A binder for this site on the HicB family antitoxin, part of a type II toxin-antitoxin system from Chloroflexota, faced two kinds of chemistry at once. An exposed strand offered backbone groups for hydrogen bonding, while the helix beside it presented hydrophobic side chains among acidic ones. All structures and binding outcomes described here were computed from models of the complex, not measured.

The target sequence was: MEQTFEATIEKRDKWYIGWVDAVPGAFSQGKTIKEVEENLKEAVQLILESQRELRDKGTGGEIVKRKIQVQV

The starting nanobody was: QVQLQESGGGLVQPGGSLRLSCAASGFTLDDAIMSWVRQAPGEGREWVSDILIWDDLTFYADSVKGRFTIARDNVKNTLYLLMDSLKSDDTAVYYCARHKKGIIVRLGEAFAHWGQGTQVTVSS

Residues are numbered sequentially along each chain, not by an antibody scheme. Initially, the binder's CDR3 loop paired with the target strand at F27 and Q29 and rested against the helix, while CDR2 met target R12, W15 and Q29. Each design was made from, and compared with, the best so far, called the baseline.

## Design 1: W54->Q

The edit W54->Q replaced a CDR2 tryptophan that lay against target W15. Computed binding went down, and the edit was dropped. The model could not place the binder reliably, so the new contacts were unknown. A polar amide was probably a poor substitute for a broad aromatic surface against the target's indole ring.

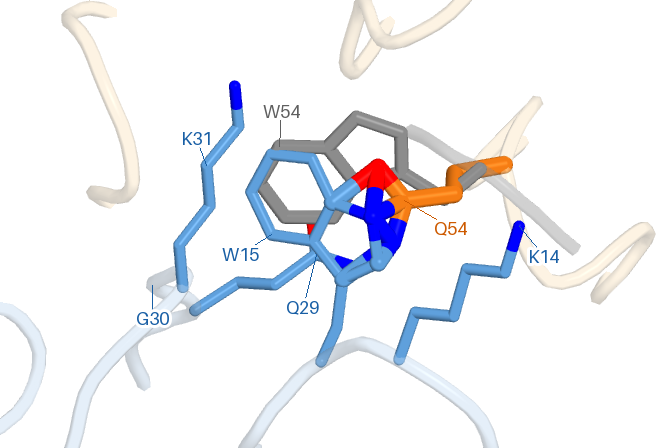
W54->Q near target W15, Q29 and K31, with the old side chain gray, the new one orange and target residues blue. Here and below, any dashes link polar atoms that lie close in one sampled model; the description keeps to bonds found in a majority of the models.

## Design 2: I103->M

In CDR3, I103->M altered a residue nestled against target N39, E42 and A43. Computed binding was essentially unchanged, and isoleucine stayed. Methionine kept E42 and A43 but lost N39. Elsewhere, binder I33 and I104 settled against target Q29, and binder D55 hydrogen-bonded to target W15. This patch of helix seemed to accept either hydrophobic shape.

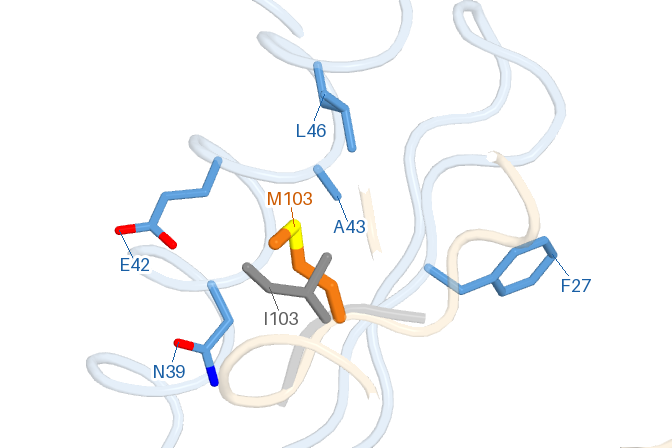
I103->M beside target N39, E42 and A43.

## Design 3: I33->M and L52->Y

I33->M in CDR1 and L52->Y in CDR2 changed two neighbors of target Q29, which I33 had grazed and L52 had pressed against. The pair was disfavored by the calculation and set aside. No dependable binding geometry emerged. The longer side chains may have crowded Q29, although neither edit could be blamed individually.

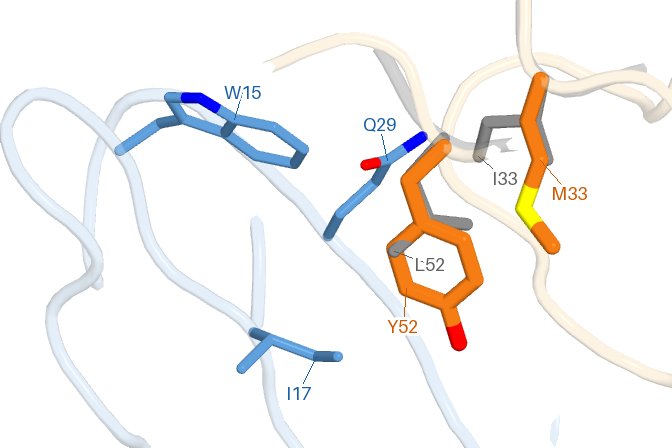
L52->Y and I33->M with target W15, I17 and Q29.

## Design 4: V105->Y

V105->Y enlarged a CDR3 side chain seated on target A43 and I47. The edit was predicted to destabilize the complex, so valine remained. The binder's position became uncertain. A phenol ring was plausibly too large for a spot where the loop ran close to the helix.

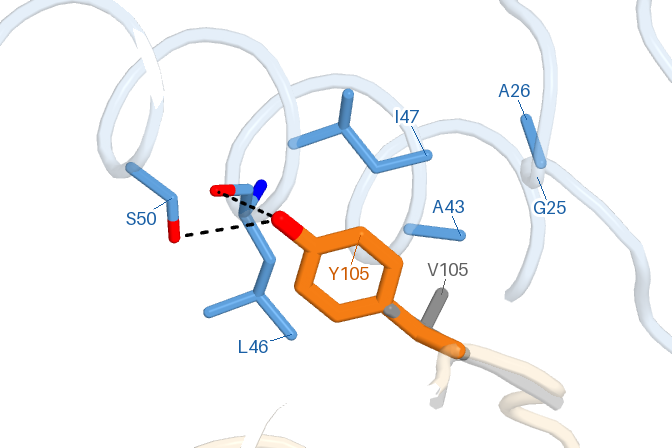
V105->Y among target A43, L46 and I47.

## Design 5: G102->P

G102->P replaced the CDR3 glycine whose backbone hydrogen-bonded to that of target Q29. It was predicted to impair binding and was not kept. The modeled complex had no well-defined arrangement. Proline lacks an amide hydrogen and restricts backbone angles, and either property could have disrupted pairing with the target strand.

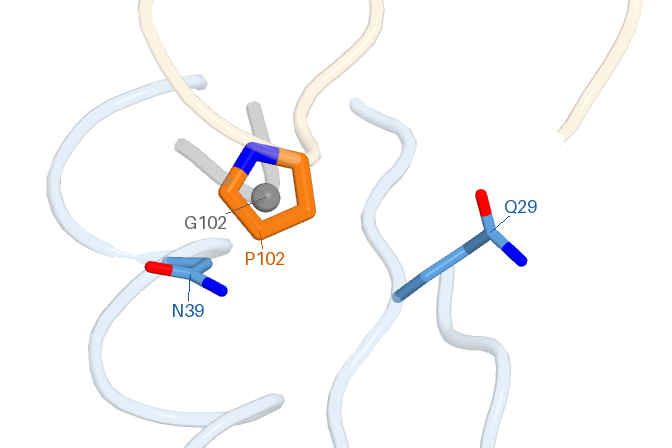
G102->P next to target Q29 and N39.

## Design 6: L52->I, I103->M and E109->A

This design combined L52->I, at a contact with target Q29, with I103->M, over target N39, E42 and A43, and E109->A, at a CDR3 residue that brushed target L46. Computed binding fell, leaving the baseline as it was. No contacts could be assigned with confidence. Since I103->M alone had been neutral, the cause probably lay in the other edits or in the combination.

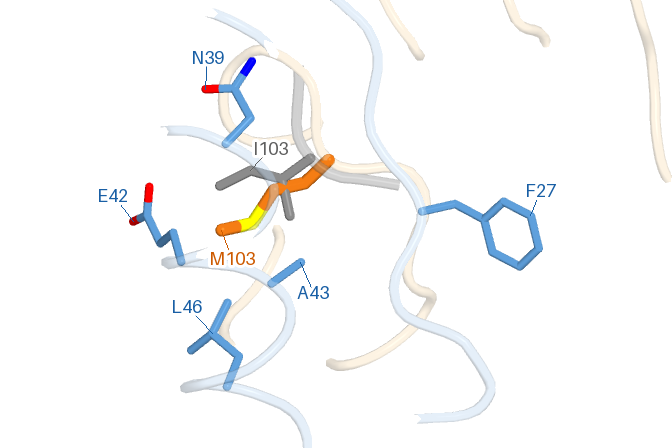
I103->M with target F27, N39, E42 and A43.

## Design 7: K101->N and L107->N

K101->N and L107->N put two asparagines into CDR3. The lysine had lightly touched target E35 and N39, and the leucine had rested on target I47. The calculation showed no clear preference, and neither edit was adopted. Binder N101 skimmed target N39 and E42, and N107 only grazed target L46. The added contacts with target Q29 and W15 seen in design 2 reappeared, perhaps offsetting the lost hydrophobic packing.

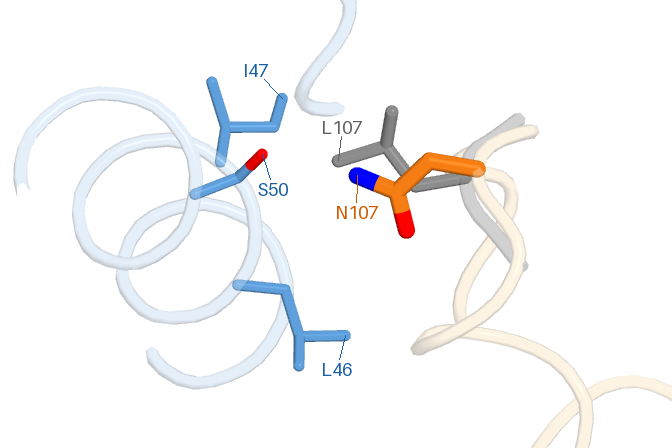
L107->N near target L46, I47 and S50.

## Design 8: L52->H and L57->F

Within CDR2, L52->H replaced the leucine lying on target Q29, and L57->F replaced one that just reached target R12. Computed binding went up, and both edits entered the baseline. H52 and F57 made only glancing contact with Q29 and R12, respectively, while binder I104 gained packing against Q29. These contacts did not readily explain the gain or show which edit supplied it.

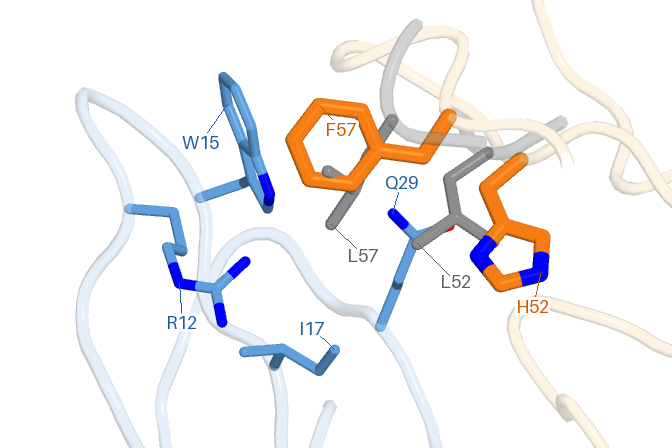
L52->H and L57->F with target R12, W15 and Q29.

## Design 9: E109->S

E109->S removed a CDR3 carboxylate that, in the new baseline, sat close to target E53. The edit was predicted to stabilize the complex and was carried forward. Serine made only marginal contact with target L46, so the benefit probably came from relieving repulsion between like charges while keeping a polar side chain.

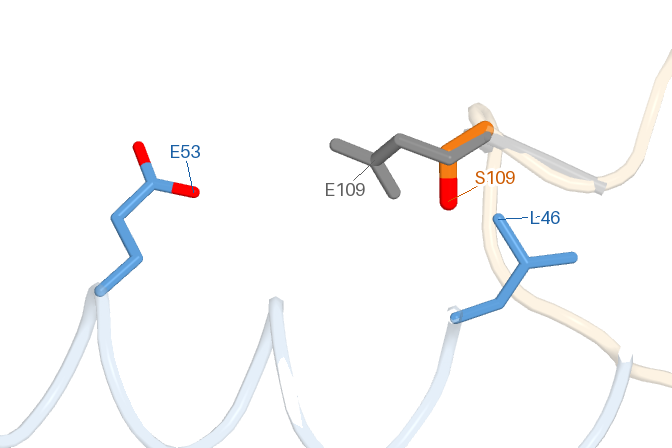
E109->S beside target L46 and E53.

## Design 10: H52->L

H52->L restored the original leucine where histidine had been grazing target Q29. Computed binding dropped sharply, and histidine was retained. Leucine packed more closely against Q29, so the contacts did not account for the loss. The reversal showed that the calculation preferred histidine in this background, and that closer packing need not mean better predicted binding.

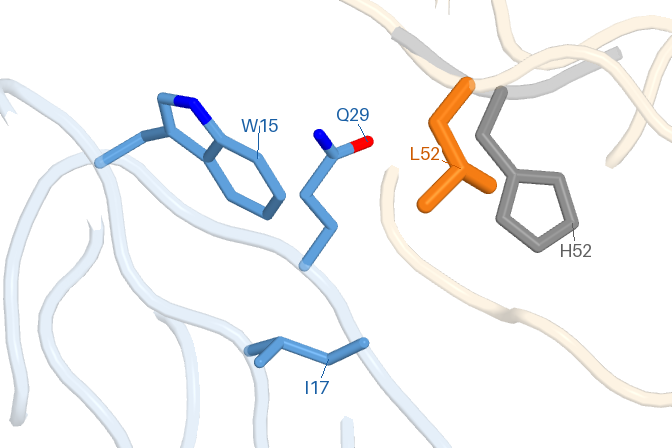
H52->L near target W15, I17 and Q29.

## Design 11: I53->A

I53->A trimmed a CDR2 residue that hydrogen-bonded to target Q29 through its backbone. The calculation favored the edit, and it joined the baseline. Alanine preserved the bond. The larger side chain was apparently dispensable, and removing it may have let the loop settle more easily, although no new contact confirmed this.

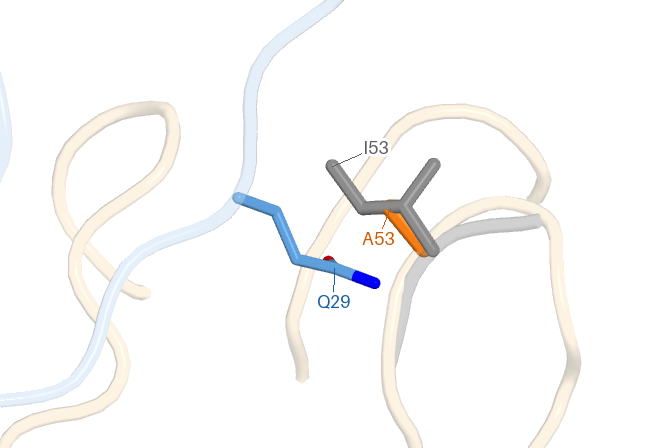
I53->A next to target Q29.

## Design 12: H52->L, L107->I and A110->G

Here H52->L accompanied L107->I and A110->G. Binder H52 and A110 had made light contact with target Q29 and L46, respectively, and L107 had leaned on target I47. Together the edits were predicted to improve binding, and all three were kept.

L52 now lay against target W15 as well as Q29, I107 skimmed target L46, I47 and S50, and G110 still grazed L46. Binder D55 gained a hydrogen bond to W15, and binder F57 packed against target R12 and W15. A salt bridge from binder K100 to target E42 disappeared, as did the packing of binder I104 on Q29. Closer enclosure of W15 may have outweighed these losses. No single edit could be credited, but the contrast with design 10 suggested that leucine's effect at position 52 depended on the surrounding sequence.

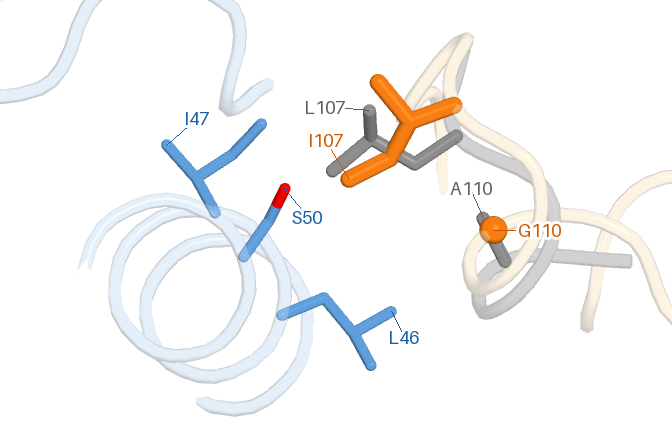
L107->I and A110->G with target L46, I47 and S50.

## Design 13: D55->N and V105->L

D55->N neutralized a CDR2 residue that both packed against and hydrogen-bonded to target W15, while V105->L lengthened the side chain on target A43 and I47. The pair was strongly disfavored by the calculation and discarded. N55 kept the packing but lost the hydrogen bond. L105 exchanged A43 for target L46 while retaining I47, and binder I103 lost target N39. The shift fitted the idea of limited room at position 105, as in design 4, but the change at 55 could also have been responsible.

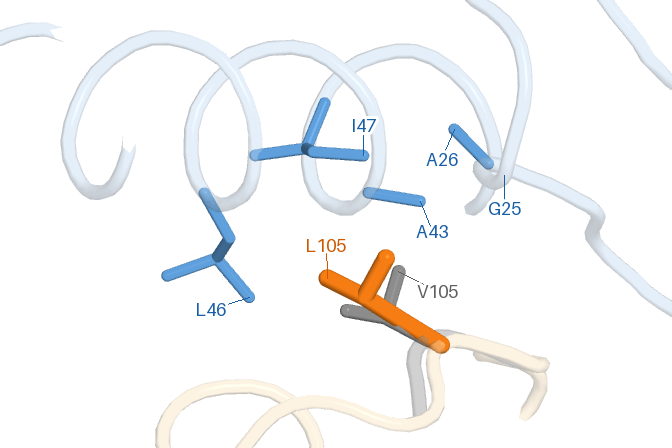
V105->L among target A43, L46 and I47.

## Design 14: S109->V

S109->V placed a branched hydrophobic residue where serine had brushed target L46. It was predicted to impair binding severely, so serine stayed. Valine found no consistent partner on the target. Binder K100 regained its salt bridge to target E42, V105 reached target L46, and R106 formed a backbone hydrogen bond with target G25. However, binder D55 lost its hydrogen bond to target W15, and I104 its packing on target S28. Valine may have shifted the loop, with costs across the interface that the new contacts did not repay.

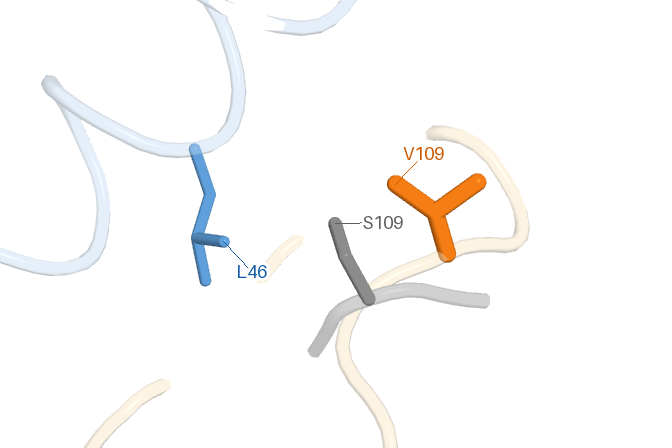
S109->V beside target L46.

## Design 15: K101->H and I107->L

K101->H and I107->L changed two loosely engaged CDR3 residues, the first near target E35 and N39, the second near target L46, I47 and S50. Computed binding stayed about level, and the baseline stood. H101 hydrogen-bonded to E35, L107 rested on I47, and binder V105 gained contact with L46. Unless the edits offset each other, these additional contacts seemed to be worth little.

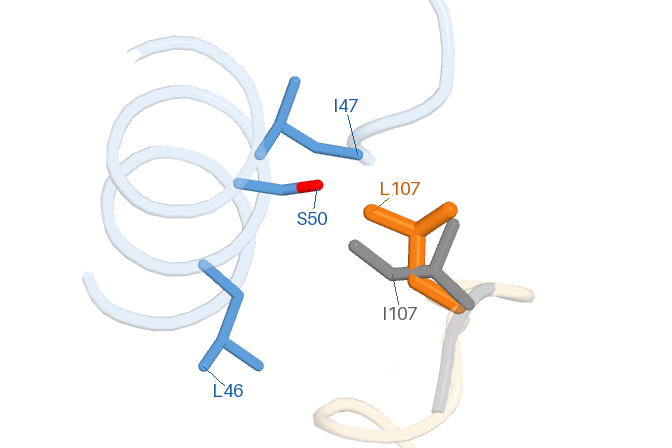
I107->L near target L46, I47 and S50.

## Design 16: F57->L

F57->L removed the CDR2 ring lying against target R12 and W15. The edit was predicted to leave binding much the same, and phenylalanine was retained. Leucine touched the same residues, suggesting that hydrophobic bulk sufficed here without aromaticity.

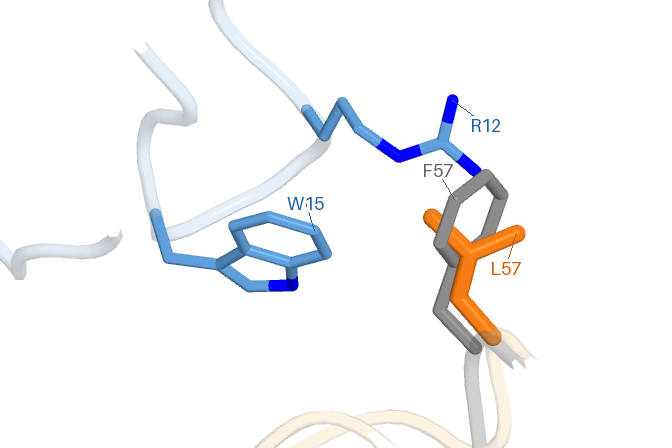
F57->L with target R12 and W15.

## What the predictions favored

Design 12 was the best overall, with a confidently modeled interface and computed binding far above that of the starting nanobody. Its net edits were I53->A, L57->F, L107->I, E109->S and A110->G.

Its sequence was: QVQLQESGGGLVQPGGSLRLSCAASGFTLDDAIMSWVRQAPGEGREWVSDILAWDDFTFYADSVKGRFTIARDNVKNTLYLLMDSLKSDDTAVYYCARHKKGIIVRIGSGFAHWGQGTQVTVSS

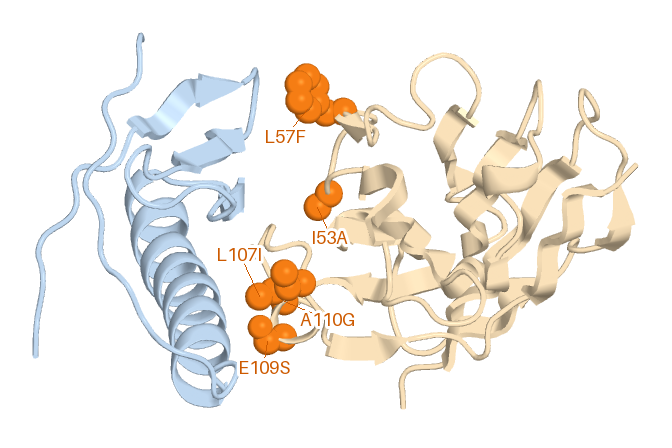
The final complex, with the target pale blue, the binder pale orange and side chains that differ from the start as orange spheres.

The predictions favored a binder that gripped the target strand through its backbone, with G102 and A53 bonding to target Q29 and I104 to target F27. Glycine suited position 102, and a small side chain suited 53. Against the helix, binder position 103 accepted isoleucine or methionine, while 105 did best with a compact valine over target A43 and I47. Around target W15, the favored binder residues were tryptophan at 54, a hydrogen-bonding aspartate at 55 (never edited alone), and phenylalanine or leucine at 57. The choice of histidine or leucine at 52 depended on context, whereas 101 and 107 appeared tolerant.

The calculations argued against proline at 102, glutamine in place of the ring at 54, and added bulk at 105. At binder position 109, near target E53, they favored a small, polar, uncharged serine over both acidic glutamate and branched, hydrophobic valine.